# Designing a nanobody against a DUF4399 domain-containing protein

Target, a DUF4399 domain-containing protein from the Terrabacteria group: MVTIVEPTPNEVVTGSSVHVVLTLQNAKIVAQTTTNIRPDEGHIHLYVDNVLYSMNYQLEQDLPVHPGTYVLKAEFVAADHAPFSPRVLSPEVVFVVH

Starting nanobody, numbered sequentially along the chain: QVQLQESGGGLVQAGSSLRLACAATGSTDSIVLMGWYRQAPGKQRGMVAIITKLGQIVYADSVKGRFTISRDNAKNTVYLQMNSLKPEDTATYYCHAEAFYDVGGRPEISDYWGQGTQVTVSS

In silico complex, binder last:
């Protein structure tokens, strides 16, 4: 299970960057692209406003932002970048930048 | 819904080049990434190359420097230029796409696969 813990839902942030923090349960990040697929090994795809923003091998990243409203989703994907079946998606998080 | 159609496969000699194409039709504006996977008989399917809507690209180590993925957004088509082909590149090549679609006012993401195109590289 993957969850976005920062920013919190409907949080108002200021500045030009937001720190995104995820939690991952019953799985771990592996940085190597491999065909040896294990159901508990993979990495993160971060979606910003339904656009794939990053393919990340960490549970934290800084997202550059401008004033406006943002919608985040995270996905835990297999080590070959393919989605699991069923897909492992976080709840959606909306936040606002002033 | 998204439909994917691969083309450009064939039988070639080692050292040759091929260009695969994957045309996407349907709800193509919602596509967030496209890519190529391959599967040889008796082997697991493996990623070859992925390109995102923002232009981020990932290659499998075995094809870096030989294969190039590109996208023509006007045609909703992704290409795989395969240079310096080796017998170990022999496989069925599958196009893959991920796209968002709306379900009752909530966007959901699905993946789509083509039927595959055969690439055979002889010594």
């Amino acid at each position: 299970m993957v969850t976005i813990v920062e920013p919190t839902p409907n949080e108002v942030v200021t500045g030009s960057s937001v720190h995104v923090v995820l939690t991952l349960q019953n799985a771990k990040i592996v940085a190597q692209t491999t065909t040896n697929i294990r159901p508990d090994e993979g990495h993160i795809h971060l979606y910003v406003d339904n656009v794939l923003y990053s393919m990340n091998y960490q549970l934290e990243q800084d997202l550059p932002v401008h004033p406006g409203t943002y919608v985040l989703k995270a996905e835990f994907v297999a080590a070959d970048h393919a989605p699991f079946s069923p897909r492992v998606l976080s709840p959606e998080v909306v936040f606002v930048v002033h | 819904q998204v439909q994917l159609q691969e083309s450009g496969g064939g039988l070639v000699q080692a050292g040759s080049s091929l260009r695969l194409a994957c045309a996407a039709t349907g709800s193509t504006d919602s596509i967030v990434l496209m890519g190529w996977y391959r599967q040889a008989p008796g082997k697991q399917r493996g990623m070859v190359a992925i390109i995102t809507k923002l232009g981020q690209i990932v290659y499998a180590d075995s094809v870096k420097g030989r294969f190039t993925i590109s996208r023509d957004n006007a045609k909703n088509t992704v290409y795989l230029q395969m240079n310096s082909l080796k017998p170990e590149d022999t496989a069925t090549y599958y196009c893959h796409a991920e796209a968002f679609y709306d379900v009752g006012g909530r966007p959901e993401i699905s993946d789509y696969w083509g039927q595959g195109t055969q690439v055979t590289v002889s010594s």

All structures and binding outcomes here are computational predictions, not experimental observations.

1. Is changing the binder's serine 110 to threonine predicted to weaken or strengthen binding? To weaken it, so the starting design stays. Threonine keeps the hydroxyl at this CDR3 position and adds a methyl branch beside the backbone. Neither version can be placed reliably on the target, so no contact explains the loss.

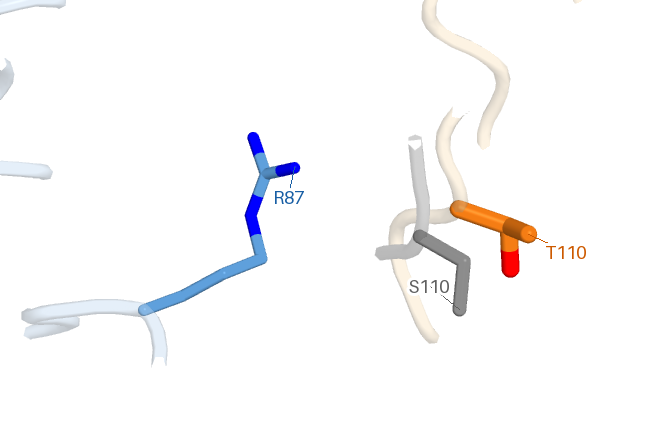
Serine 110 to threonine, with the old side chain in gray, the new one in orange and the target's Arg87 in blue. Only one of the repeated predictions is pictured each time, with dashes for its possible hydrogen bonds; the discussion ignores those that don't recur across predictions.

2. Is the leucine 33 to isoleucine mutant expected to bind worse than the starting design? Yes, worse, and it is dropped. This CDR1 side chain stays hydrophobic and the same size, but its branch moves closer to the backbone. The binding arrangement is uncertain before and after, which leaves the cause open.

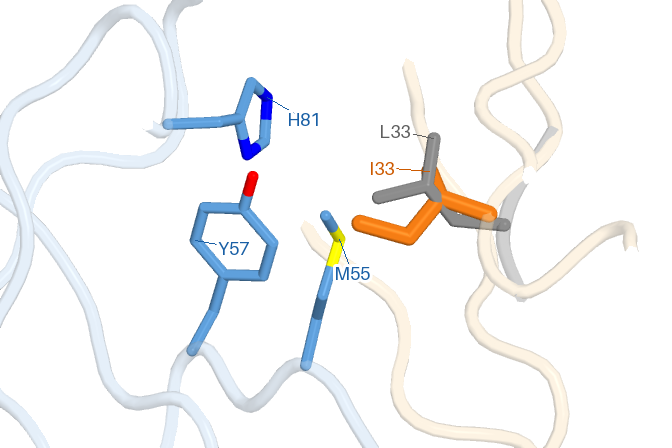
Leucine 33 to isoleucine, with the old binder overlaid on the new pose and the target's Met55, Tyr57 and His81 shown.

3. Is the isoleucine 50 to asparagine mutant predicted to be the better binder? No, it is predicted to be worse than the starting design. A polar amide replaces a hydrocarbon side chain in CDR2. Losing hydrophobic surface may matter, but without a trustworthy structure of either complex that is only a guess.

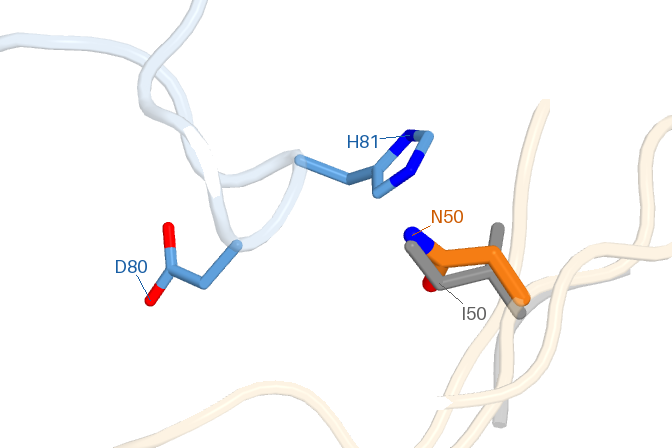
Isoleucine 50 to asparagine, with the target's Asp80 and His81.

4. What is the likely effect of changing the binder's phenylalanine 100 to methionine? A predicted loss in binding, so Phe100 remains. Methionine is also hydrophobic, but it puts a flexible chain in place of a flat ring in CDR3. Neither modelled complex is certain enough to show what that costs in contacts.

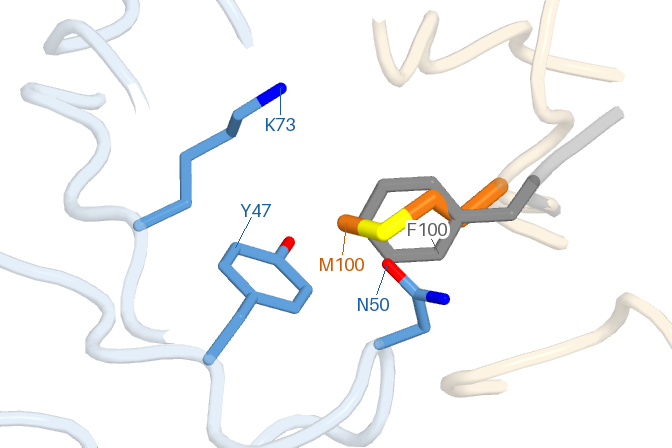
Phenylalanine 100 to methionine, with the target's Tyr47, Asn50 and Lys73.

5. Does changing the binder's valine 32 to phenylalanine affect how it binds? It seems to: computed binding weakens, and the starting design is still the best design so far. The change puts a much larger side chain into CDR1. Crowding is conceivable, but the binder's placement is unresolved with either residue.

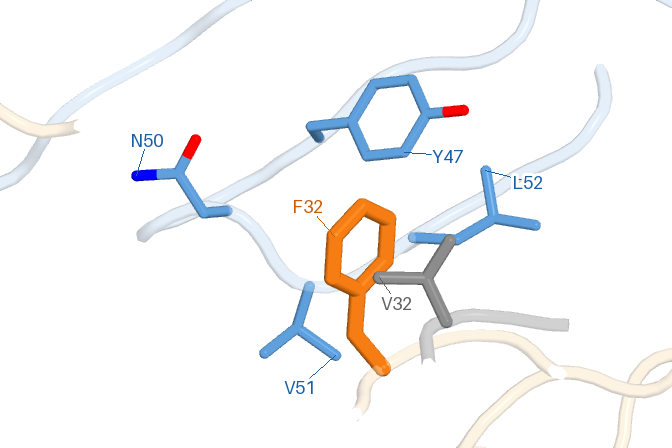
Valine 32 to phenylalanine, with the target's Tyr47, Asn50, Val51 and Leu52.

6. Does changing the binder's serine 110 to phenylalanine weaken or strengthen predicted binding? It strengthens it, and Phe110 is carried forward. The binder now takes a defined position on the target, yet the new ring only grazes the target's Arg87, too little to explain the gain. Since threonine does not help here, a large aromatic group may act indirectly, perhaps by shaping CDR3.

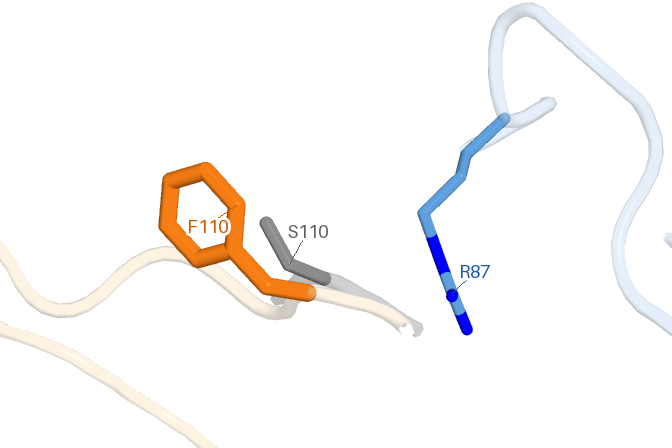
Serine 110 to phenylalanine, with the target's Arg87.

7. Is the glutamate 98 to arginine mutant expected to bind worse than the best design so far? Yes, far worse, so it is set aside. In CDR3, Glu98 forms a salt bridge with the target's Arg87, hydrogen-bonds to its Tyr47 and rests against its Pro83, although it also lies near the like-charged Glu75. With arginine, the binder has no reliable placement. A longer, positive side chain probably turns attraction to Arg87 into repulsion, outweighing any relief near Glu75.

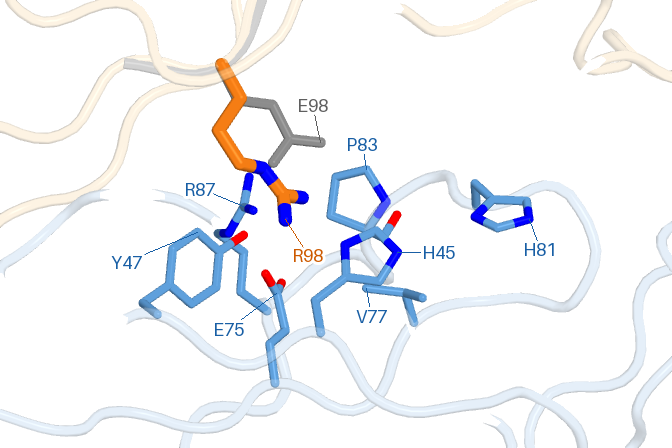
Glutamate 98 to arginine, overlaid on the earlier design's pose, with target residues including Tyr47, Glu75, Pro83 and Arg87.

8. Is the isoleucine 109 to threonine mutant predicted to be the better binder? No, it is predicted to be much worse, and Ile109 stays. This CDR3 residue nestles against the target's Tyr47, Arg87 and Leu89, whereas the mutant has no well-defined binding arrangement. Threonine is similarly branched but smaller and polar, so it presumably covers the tyrosine ring and the leucine less well.

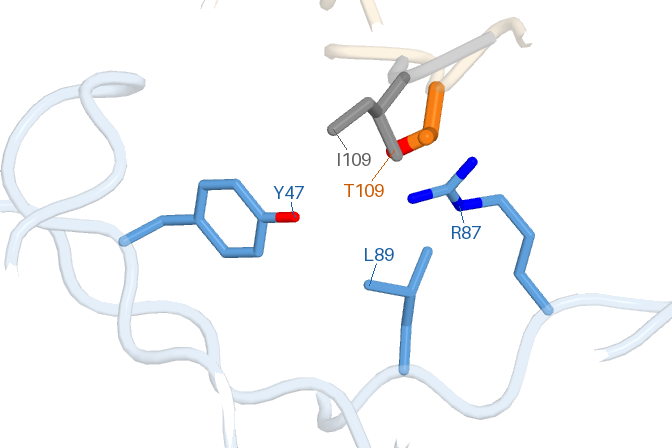
Isoleucine 109 to threonine, overlaid on the earlier design's pose, with the target's Tyr47, Arg87 and Leu89.

9. What is the likely effect of changing the binder's glutamine 56 to glutamate? A large loss in modelled binding, so the change is discarded. Gln56 in CDR2 hydrogen-bonds to the backbone of Tyr53, in a target strand; with glutamate, the whole complex becomes uncertain. The two side chains have nearly the same shape, but glutamate is charged and lacks the amide's hydrogen-bond donor. Either difference could make it a poor partner for that backbone.

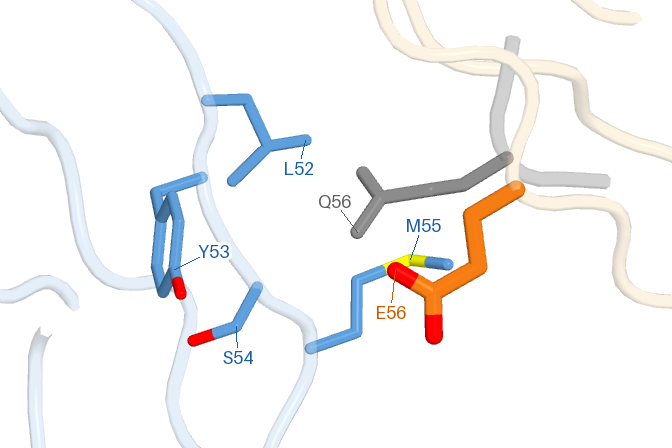
Glutamine 56 to glutamate, with the target's Leu52, Tyr53, Ser54 and Met55.

10. Does changing the binder's phenylalanine 100 to histidine affect how it binds? It seems to: predicted binding falls sharply, and Phe100 is kept. In the best design so far, its ring lies against the target's Tyr47, Asn50 and Lys73. The histidine mutant cannot be positioned with confidence. A smaller, more polar ring apparently does not suffice, and the earlier loss with methionine suggests that hydrophobicity alone does not either.

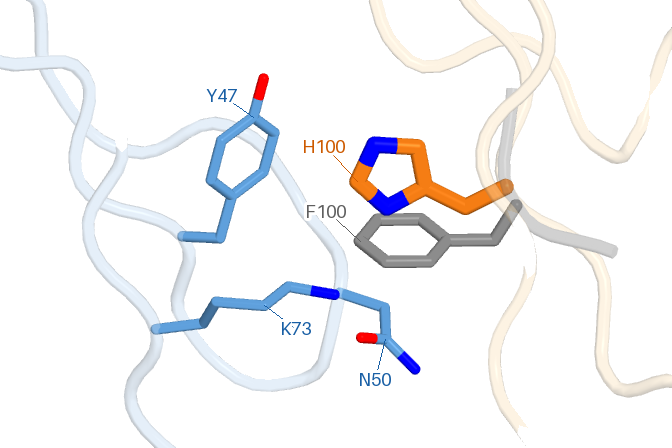
Phenylalanine 100 to histidine, with the target's Tyr47, Asn50 and Lys73.

11. Does changing the binder's proline 107 to asparagine weaken or strengthen computed binding? It strengthens it, and Asn107 joins Phe110 in the best design so far. Pro107 in CDR3 leans on the target's Asn50 and makes a hydrogen bond through its own backbone to the target's Lys73. Asparagine keeps that backbone bond and adds side-chain hydrogen bonds to both residues. The gain plausibly comes from offering these polar groups an amide, which can both donate and accept.

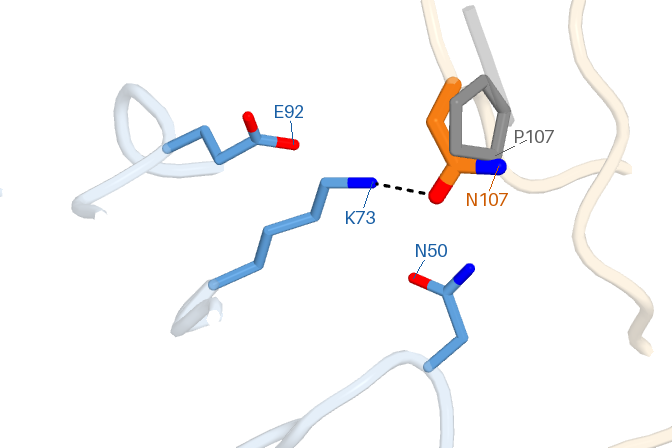
Proline 107 to asparagine, with the target's Asn50, Lys73 and Glu92.

12. Is the asparagine 107 to lysine mutant expected to bind worse than the best design so far? Yes, by a wide margin, so Asn107 stays. Lysine retains the backbone bond to the target's Lys73 and touches its Asn50, much as proline does, but the side-chain hydrogen bonds are gone. Their loss is a likely cause, and bringing a positive charge near Lys73 may add to the penalty.

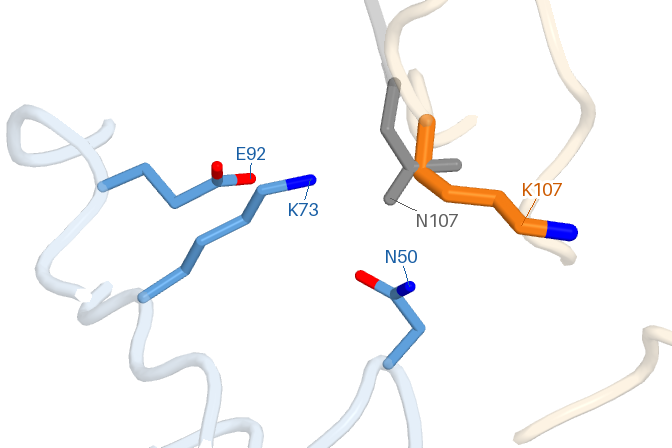
Asparagine 107 to lysine, with the target's Asn50, Lys73 and Glu92.

13. Is the leucine 54 to threonine mutant predicted to be the better binder? No, it is predicted to be far worse and is not kept. Leu54 in CDR2 sits against Val51 and Tyr53 on a target strand. With threonine, no dependable arrangement emerges. The valine and the tyrosine ring offer a largely nonpolar surface, which a short side chain bearing a hydroxyl probably neither reaches nor matches as well.

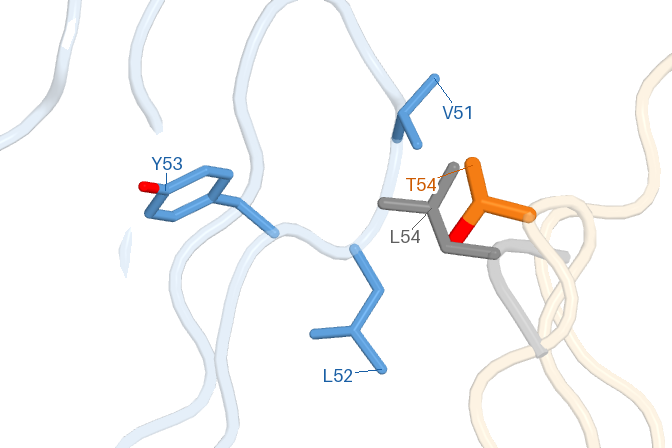
Leucine 54 to threonine, with the target's Val51, Leu52 and Tyr53.

14. What is the likely effect of changing the binder's glutamate 98 to aspartate? A large gain in predicted binding, and Asp98 is carried forward with Asn107 and Phe110. Both acids form a salt bridge with the target's Arg87, but aspartate, one methylene shorter, no longer sits close to the target's negative Glu75. Contacts also appear elsewhere: the binder's Leu33 meets the target's Leu52, and framework Tyr37 hydrogen-bonds to the backbone of the target's Ala82. The shorter acid seems to keep the attraction, ease the repulsion and allow a closer fit.

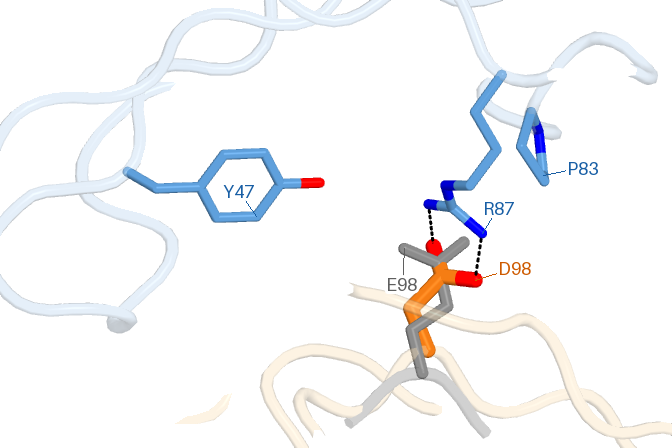
Glutamate 98 to aspartate, with the target's Tyr47, Pro83 and Arg87.

15. Does changing the binder's phenylalanine 100 to aspartate affect how it binds? It appears to: modelled binding is much weaker, and the change is rejected. Phe100 covers the target's Tyr47, Asn50 and Lys73, while the mutant's position is unresolved. An acid could in principle pair with the lysine, but it gives up the ring's broad surface. Together with methionine and histidine, this points to a need for a large, nonpolar aromatic group.

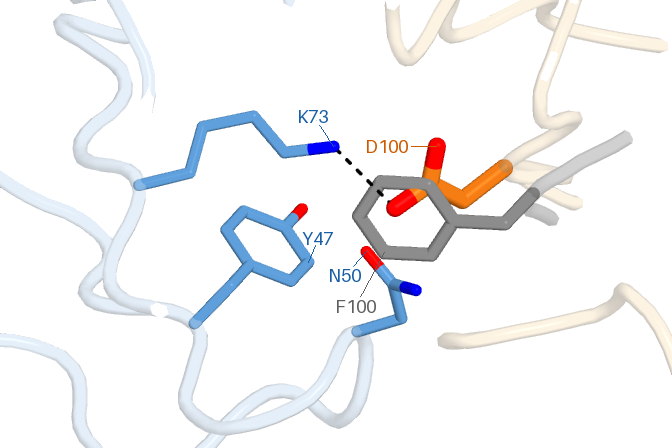
Phenylalanine 100 to aspartate, with the target's Tyr47, Asn50 and Lys73.

16. Does changing the binder's isoleucine 50 to glutamine weaken or strengthen predicted binding? It weakens it greatly, so Ile50 remains. Both residues contact the target's His81, and the losses lie elsewhere. The binder's Leu33 leaves the target's Leu52, its Thr52 leaves the target's Met55, and its Tyr37 loses a hydrogen bond to the backbone of the target's Asp80. A compact hydrophobic residue here may help seat the surrounding surface, which would also fit the loss with asparagine.

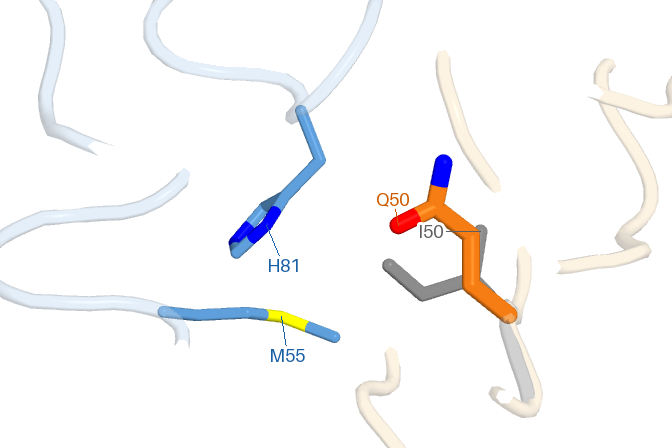
Isoleucine 50 to glutamine, with the target's Met55 and His81.

The best design overall combines glutamate 98 to aspartate, proline 107 to asparagine and serine 110 to phenylalanine. It is predicted to bind far better than the starting nanobody, and its interface is modelled with confidence.

Final sequence: QVQLQESGGGLVQAGSSLRLACAATGSTDSIVLMGWYRQAPGKQRGMVAIITKLGQIVYADSVKGRFTISRDNAKNTVYLQMNSLKPEDTATYYCHADAFYDVGGRNEIFDYWGQGTQVTVSS

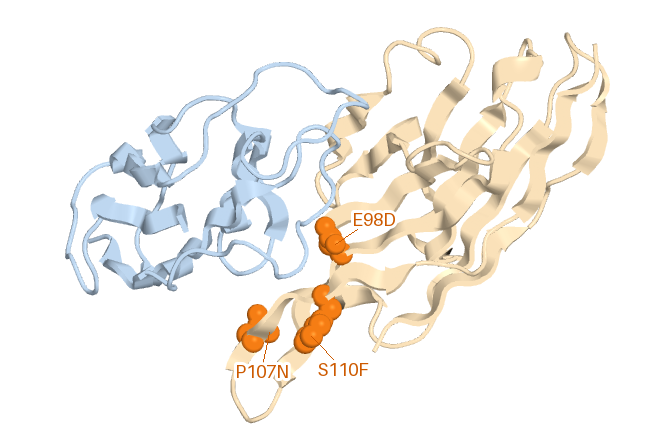
The whole final complex, with the target in pale blue, the binder in pale orange and its changed side chains, Asp98, Asn107 and Phe110, as orange spheres.

In CDR3, the predictions favor hydrophobic packing around the target's Tyr47, supplied by an aromatic ring at binder position 100 and an isoleucine at 109. Beside these, they favor closely matched polar groups: a short acid at 98 that pairs with the target's Arg87 while avoiding its Glu75, and an amide at 107 for the target's Asn50 and Lys73. Phenylalanine is preferred at 110, for reasons its contacts leave unclear.

In CDR2, they favor leucine at 54 and a neutral amide at 56 along the target strand containing Tyr53, with isoleucine at 50 against the target's His81. In CDR1, Val32 and Leu33 contact the target's Leu52 and are preferred to the replacements tried. The binder's Tyr37 bonds to the backbone of a target loop, and its Asp111 also pairs with the target's Arg87, though no mutant tests either.

The predictions argue against positive charge at binder positions 98 and 107, negative charge at 56 and 100, and polar replacements at 50, 54, 100 and 109. Similar residues should not be assumed interchangeable: a single methylene at 98, or an amide versus an acid at 56, makes a large difference to computed binding.